Scientist: The binder covers a patch of loops, with short stretches of helix and strand, on a blue (type 1) copper domain-containing protein from Pseudomonadota.

The target is: MKTIKSLLLVLGLSPMLVWAAGSMEGHASPASASKSAAGQPGKPAKVSRTVNVTMSDTMRFAPDSIQVKRGETVRFVVRNVGKVEHEMVIGTAAELKEHAQMMRSMPDAKHPTPNQITLAPGKQGTLVWQFDGPGTVEFACLVPGHFEAGMVGKVAVK

The starting design, a 64-residue minibinder, is: DDFFYYYNDRDRIIKKLRHIIKLLRKNNRSKYGGGDDDDDRYLRRKIRRTIRDFLIFLRELLKQ

Co-folded model of the target and the binder:
């Protein structure tokens, strides 16, 4: 049979292997992603209540005050009834303030996150959230100027 | 809470105007000069959106 003359010059690949050297990624992401005082993404099968929320160009949510029980999973059916973009972002007051500051100073980094829904005029969507601990959770529109105009609501978790 | 009367539409208008003025001062300062073109374009786009949203907000209040 014929001899195989395969010469492979692969001397330049070492730097790549050094950076991919094993399990430095012991965890996929920093530990901070899973827990918030505001709760966590809800499972649709665990939903105990559906709440309809409208967002309007008067910079208001309706309703803007909601009571839930600790551990309750709520389905929010969110409608934008206005002519401008609105969003509903769930978080602690501190998280929402920090997020709003980041939005002012950074290029628009559109990252879909499970704690928010952004809606064009006339659109509707669903946001499912589990409220884990007792306390106050907020929701806000972080579109520039809307948060500053007081487009905020509260969830009392008992 | 009955404090909604004290957080009236005038206060919302003032807060939004202050936000717009702050953005305009940031854009006008070109003293920073060191921002890249993408940052300047983003800031101008944000200003235009904020002003448009403010005018729509005023229109909705006037319907009341």
């Amino acid at each position: 049979m014929k001899t195989i003359k395969s010469l492979l010059l692969v001397l330049g690949l070492s730097p790549m292997l050094v950076w991919a050297a094993g399990s430095m990624e012991g965890h996929a992401s920093p530990a901070s992603a899973s827990k918030s005082a505001a709760g966590q993404p809800g499972k649709p099968a665990k939903v105990s209540r559906t709440v309809n929320v409208t967002m309007s160009d008067t910079m208001r949510f309706a309703p803007d005050s909601i009571q839930v029980k600790r551990g309750e999973t709520v389905r929010f059916v969110v409608r934008n009834v206005g002519k401008v973009e609105h969003e509903m972002v769930i978080g602690t007051a501190a998280e929402l303030k920090e997020h709003a500051q980041m939005m002012r100073s950074m290029p628009d980094a559109k990252h879909p996150t499970p704690n928010q829904i952004t809606l064009a005029p006339g659109k509707q969507g669903t946001l499912v959230w589990q409220f884990d601990g007792p306390g106050t959770v907020e929701f806000a529109c972080l579109v520039p100027g809307h948060f500053e105009a007081g487009m905020v609501g509260k969830v009392a978790v008992k | 809470d009955d404090f909604f009367y004290y957080y009236n539409d005038r206060d919302r208008i003032i807060k939004k105007l202050r936000h717009i003025i702050k953005l305009l001062r940031k854009n006008n300062r070109s003293k920073y000069g060191g921002g890249d073109d993408d940052d300047d374009r983003y800031l101008r786009r944000k200003i235009r959106r904020t002003i448009r949203d403010f005018l729509i907000f005023l229109r909705e209040l006037l319907k009341q």

How do they meet?

Colleague: The binder lays two helices across a surface running from the target's Thr58 and Met59, past Pro144 to Gly150, to the stretch from Met103 to Asp108. All the structures and binding effects we discuss are computed predictions, not laboratory measurements.

Scientist: Is the starting design improved by R12K, K26R, L61I and Q64Y together?

Colleague: It appears not; predicted binding worsens, and the model cannot place the mutant reliably. Arg12, in the binder's first helix, hydrogen-bonds to the backbone of the target's Thr58 and Met59, which lysine may do less well. The other positions make little contact, but no edit is isolated.

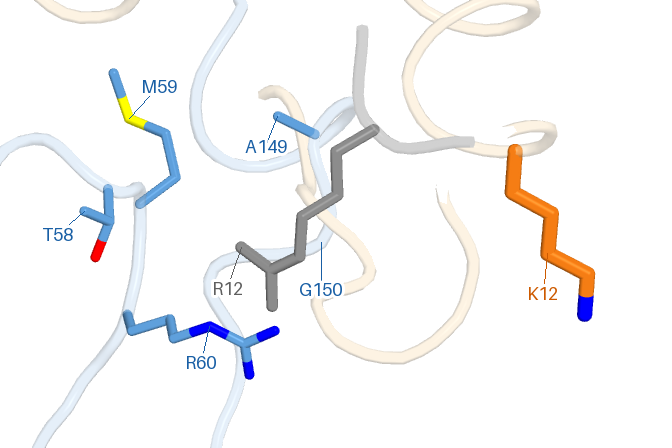
R12K, overlaid on the earlier pose near the target's Thr58, Met59 and Arg60, with the old side chain gray, the new one orange and target residues blue. These views use one predicted model apiece and draw its polar contacts as dashes; the text follows the consensus of the predictions, so the two can differ.

Scientist: Is the F57Y mutant a poorer binder than the starting design?

Colleague: Yes, it is predicted to be poorer, with an uncertain placement. Phe57, in the second helix, rests against the target's Thr58 and Met59. Tyrosine adds only a hydroxyl, so the spot may lack room or a partner for it.

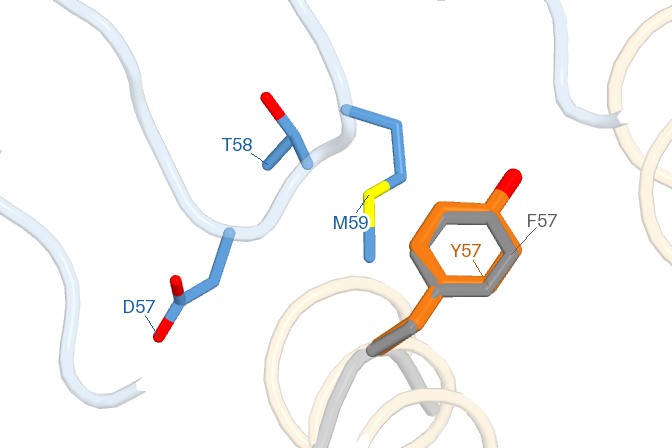
F57Y beside the target's Asp57, Thr58 and Met59.

Scientist: Predict the consequence of R12K, I56V, F57N and E60M for target engagement.

Colleague: Probably weaker engagement, with no dependable pose. All these positions touch the target: Ile56 meets its Asp57 and Val84, and Glu60 its Asp57. Shrinking Ile56 and replacing Phe57 with a small polar residue plausibly strips away nonpolar contact, though the causes cannot be separated.

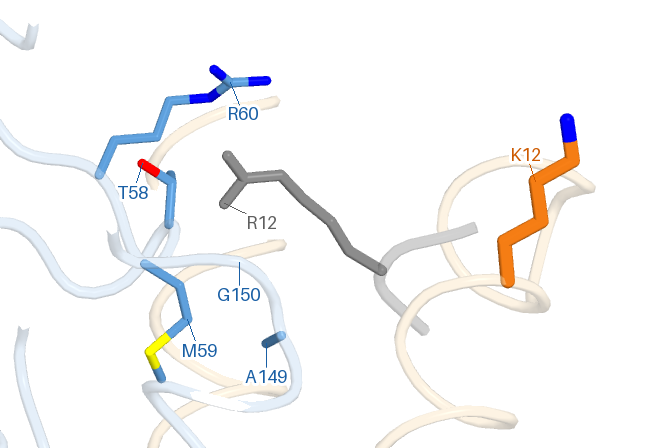
R12K, overlaid on the earlier pose near the target's Thr58, Met59 and Ala149.

Scientist: What is the expected affinity change for F57L?

Colleague: A predicted decrease, and the docking is unresolved. Leucine keeps the position hydrophobic, so the target's Thr58 and Met59 seem to need something more, perhaps the breadth of a flat ring.

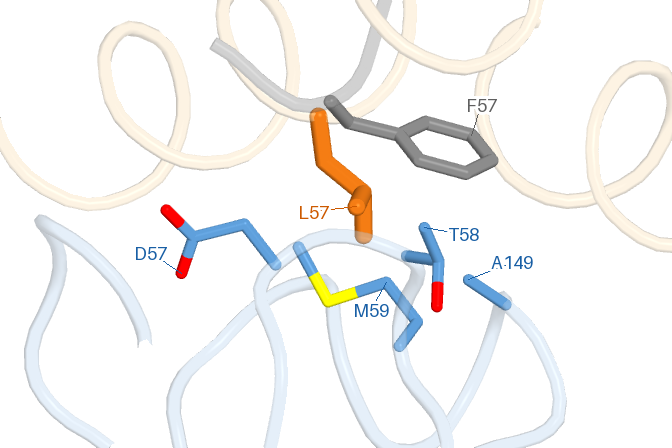
F57L, overlaid on the earlier pose beside the target's Thr58 and Met59.

Scientist: Is the binder improved by Y42Q?

Colleague: It appears not; predicted binding hardly changes, so the starting design stays. Tyr42, in the second helix, lies along the target's Met106, Pro107 and Asp108 and hydrogen-bonds to the Met106 backbone. The mutant has no trustworthy pose, so contacts cannot explain the tie.

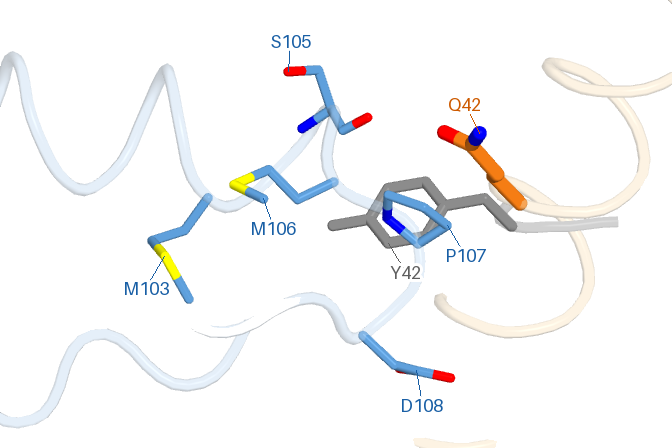
Y42Q near the target's Met106, Pro107 and Asp108.

Scientist: Is the K15R mutant a poorer binder than the starting design?

Colleague: No, it is predicted to be better, and becomes the best design so far. Lys15, in the first helix, simply leans on the target's Glu148, whereas arginine hydrogen-bonds to that residue's backbone, probably helped by its longer reach. The binder's Arg12 and Leu61 also gain contact with the target's Met59 and Thr58, respectively.

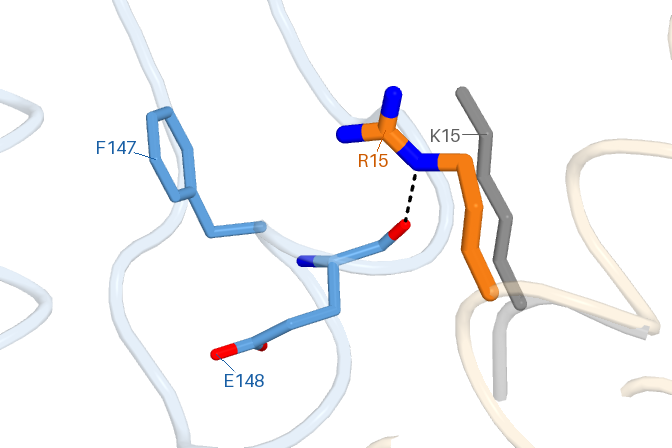
K15R beside the target's Phe147 and Glu148.

Scientist: Predict the consequence of adding H19F, S30A, Y42F and K46L.

Colleague: Probably much stronger engagement, and all are carried forward in the best design so far. The binder shifts. In the first helix, Phe19 keeps histidine's contacts with the target's Arg104, Gly145 and Glu148 and adds Pro144. Phe42 gives up tyrosine's hydrogen bond, by now to the Asp108 backbone, and lies along the target's Arg104 through Pro107. Leu46 drops lysine's bonds to the target's Met103 and Arg104 backbone but stays against Pro144. Position 30 remains clear of the target. I infer that this region favors nonpolar cover, without crediting any single edit.

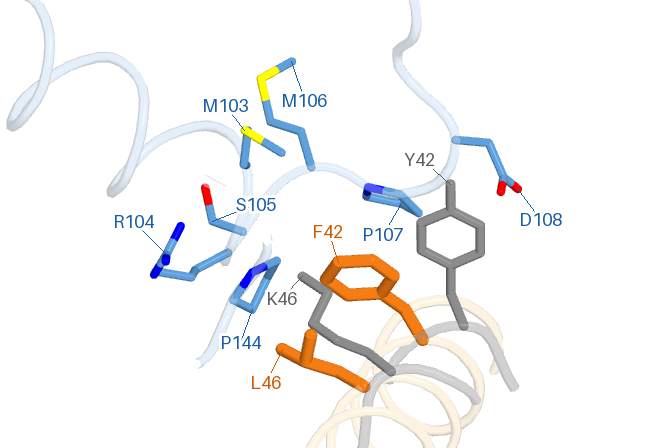
Y42F and K46L near the target's Met103 to Asp108 and Pro144.

Scientist: What is the expected affinity change for F4V, K26R and L46F?

Colleague: A large predicted decrease. Binder position 4 only grazes the target before and after, and 26 stays clear. Phe46 reaches the target's Pro107 as well as Pro144, but the pose shifts and the binder's Phe42 loses Arg104, Ser105 and Met106. The larger ring may crowd its neighbor, though the other edits could contribute.

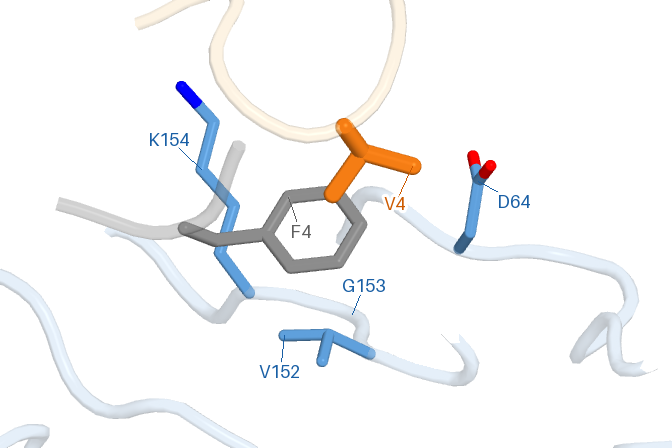
F4V near the target's Val152 and Lys154, with the old binder overlaid on the new pose.

Scientist: Is the best design so far improved by F19N?

Colleague: It appears not; predicted binding worsens greatly. Phe19 spans the target's Arg104, Pro144, Gly145 and Glu148, whereas asparagine holds no lasting contact and the binder docks differently. This lone edit suggests that a broad ring here anchors the arrangement.

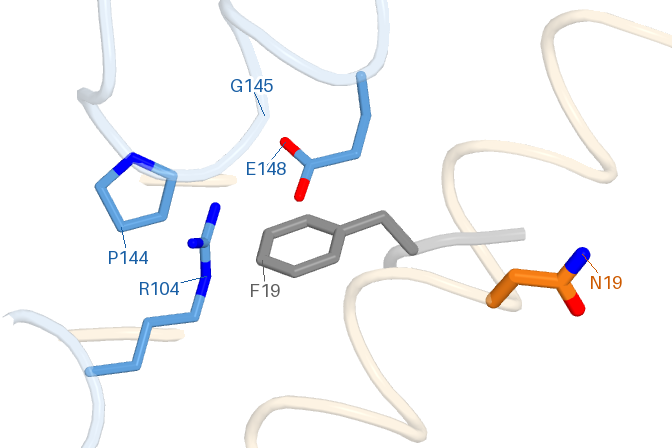
F19N with the target's Arg104, Pro144, Gly145 and Glu148.

Scientist: Is the mutant with L46K and T50A a poorer binder than the best design so far?

Colleague: Yes, poorer by prediction. Lys46 regains its bonds to the target's Met103 and Arg104 backbone but leaves Pro144, and Ala50 loses threonine's light touch on Pro144 and Gly145. As the pose shifts, the binder's Phe42 loses Arg104 and Ser105, and its Asp53 no longer rests against His146. The restored bonds apparently do not repay the lost packing.

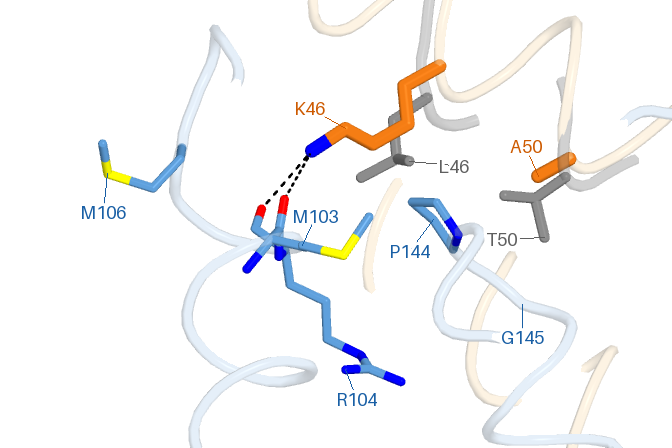
L46K and T50A near the target's Met103, Arg104, Pro144 and Gly145.

Scientist: Predict the consequence of Y7E and F57Q.

Colleague: Probably far weaker engagement. Glu7, in the first helix, keeps a backbone hydrogen bond to the target's Arg60 but loses tyrosine's contact with Gly150. Gln57 still meets the target's Thr58 and Met59, though a polar amide may suit them poorly. The pose also shifts, and the binder's Arg12 loses a bond to the target's Ala149 backbone. Either edit could be responsible.

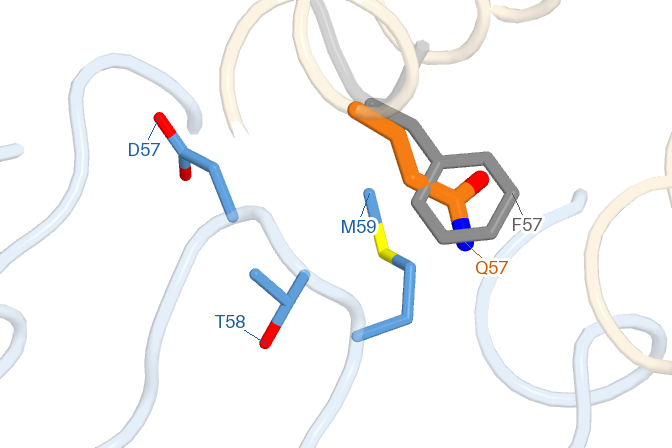
F57Q beside the target's Asp57, Thr58 and Met59.

Scientist: What is the expected affinity change for F57V?

Colleague: A large predicted decrease, with no convincing placement. Valine is probably too short to cover the target's Thr58 and Met59 as phenylalanine does, and its branching is less suited to a helix.

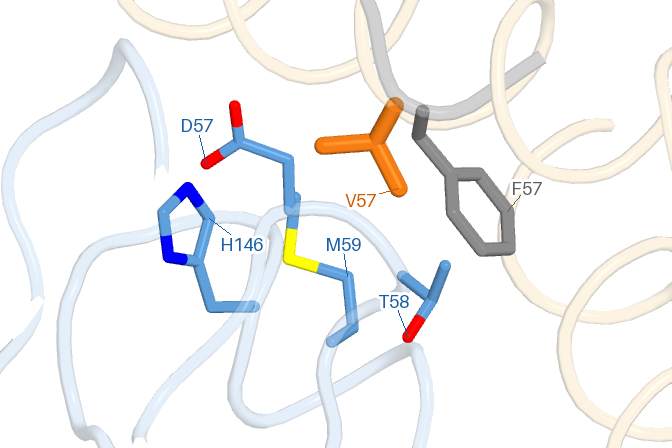
F57V, overlaid on the earlier pose near the target's Thr58, Met59 and His146.

Scientist: Is the binder improved by R15K, F19H, F42Y and L46K?

Colleague: It appears not; predicted binding worsens sharply, and the pose becomes uncertain. These edits restore the starting residues, removing the arginine that bonds to the target's Glu148 and the nonpolar group around its Pro144 and Arg104 to Pro107. That supports their collective value.

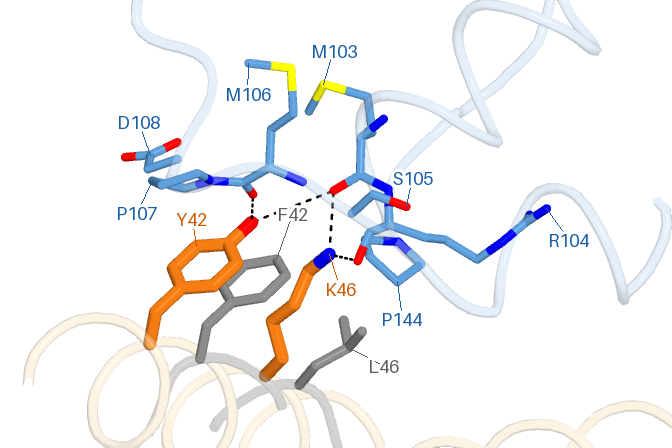
F42Y and L46K near the target's Met103 to Asp108 and Pro144.

Scientist: Is the mutant with D9S and F57M a poorer binder than the best design so far?

Colleague: Yes, the prediction is poorer. Asp9, in the first helix, forms a salt bridge with the target's Arg60, which serine merely brushes. Met57 still contacts the target's Thr58 and Met59, in a shifted pose. The lost charge pair, the lost ring or both may matter.

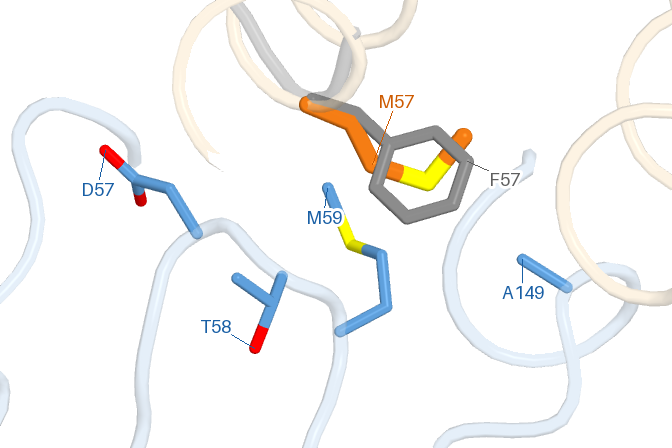
F57M beside the target's Thr58, Met59 and Ala149.

Scientist: Predict the consequence of F4D, Y7W, R49H and D53F.

Colleague: Probably much weaker engagement, with no reliable pose. In the second helix, Arg49 forms a salt bridge with the target's Glu85, and Asp53 hydrogen-bonds to its His146. Histidine is shorter and mostly neutral, and phenylalanine cannot make that bond. The first-helix edits, near the target's Val152 and Gly150, may also contribute.

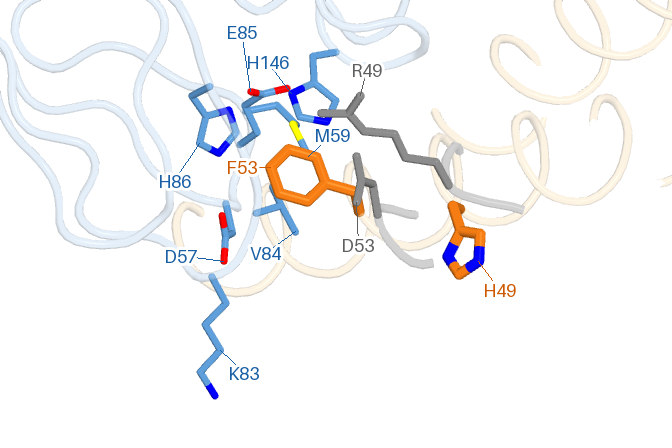
D53F and R49H, overlaid on the earlier pose near the target's Val84, Glu85 and His146.

Scientist: What is the expected affinity change for D38K and D40I?

Colleague: A predicted increase, making this the best design so far. Neither position keeps contact with the target before or after, so contacts do not explain it. Breaking up a run of aspartates might ease repulsion within the binder's second helix.

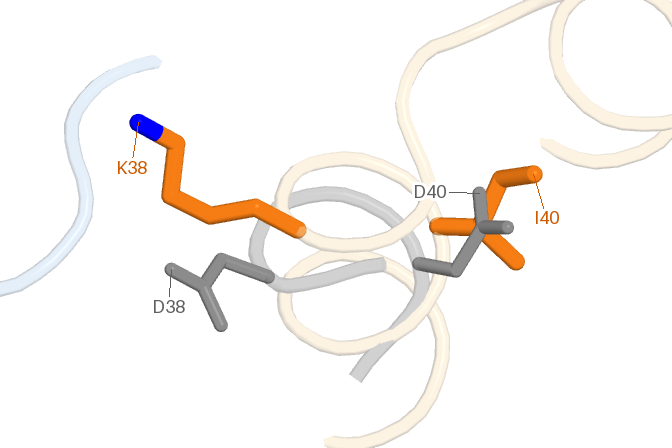
D40I and D38K, with no target residue close enough to be drawn.

Scientist: Is that design improved by Y5R, N8D and K16M?

Colleague: It appears so; predicted binding improves, and these first-helix edits are kept. Arg5 newly skims the target's Arg60, as position 8 does before and after. Met16 meets the same target residues as lysine, Met59, Gly145 and Ala149, and an uncharged chain may suit that nonpolar spot better. The binder's Glu60 gains the target's Thr58, while Arg12 loses its bond to the Ala149 backbone. No edit can be credited alone.

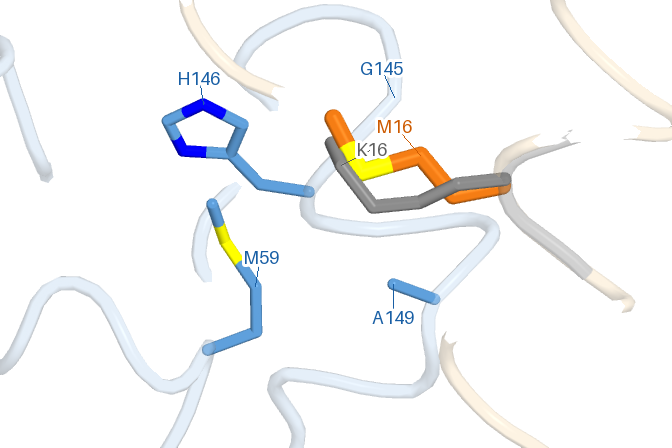
K16M beside the target's Met59, Gly145, His146 and Ala149.

Scientist: Which design is best overall?

Colleague: That one, with a confidently modelled interface and far better predicted binding than the start. It carries Y5R, N8D, K15R, K16M, H19F, S30A, D38K, D40I, Y42F and K46L.

Its sequence is: DDFFRYYDDRDRIIRMLRFIIKLLRKNNRAKYGGGDDKDIRFLRRLIRRTIRDFLIFLRELLKQ

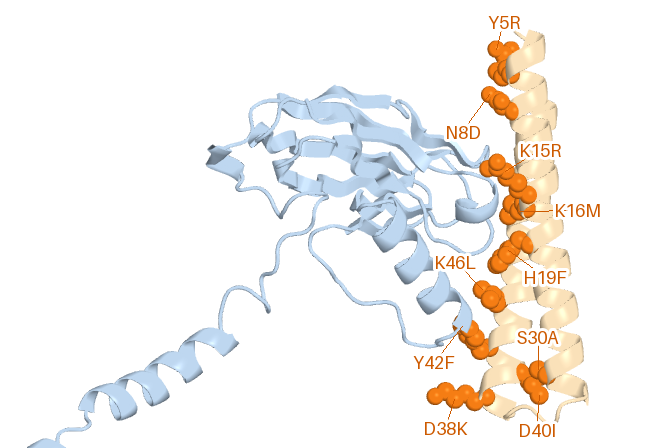
The final complex, with the target pale blue, the binder pale orange and side chains that differ from the start as orange spheres.

Scientist: What does this target want from a binder?

Colleague: The predictions favor phenylalanine at binder position 19, over the target's Pro144 and Gly145, and at 57, against its Thr58 and Met59. Single edits support both, along with arginine at 15 beside the target's Glu148. Grouped edits support nonpolar Phe42, Leu46 and Met16.

Around these, the modelled interface retains the binder's Asp9 and Arg49 paired with the target's Arg60 and Glu85, Asp53 bonded to His146, and Arg12 bonded to the Met59 and Gly150 backbone, though none is tested alone. The predictions argue against a small polar residue at 19, any of the tried replacements for Phe57 and, less certainly, extra bulk or charge at 46.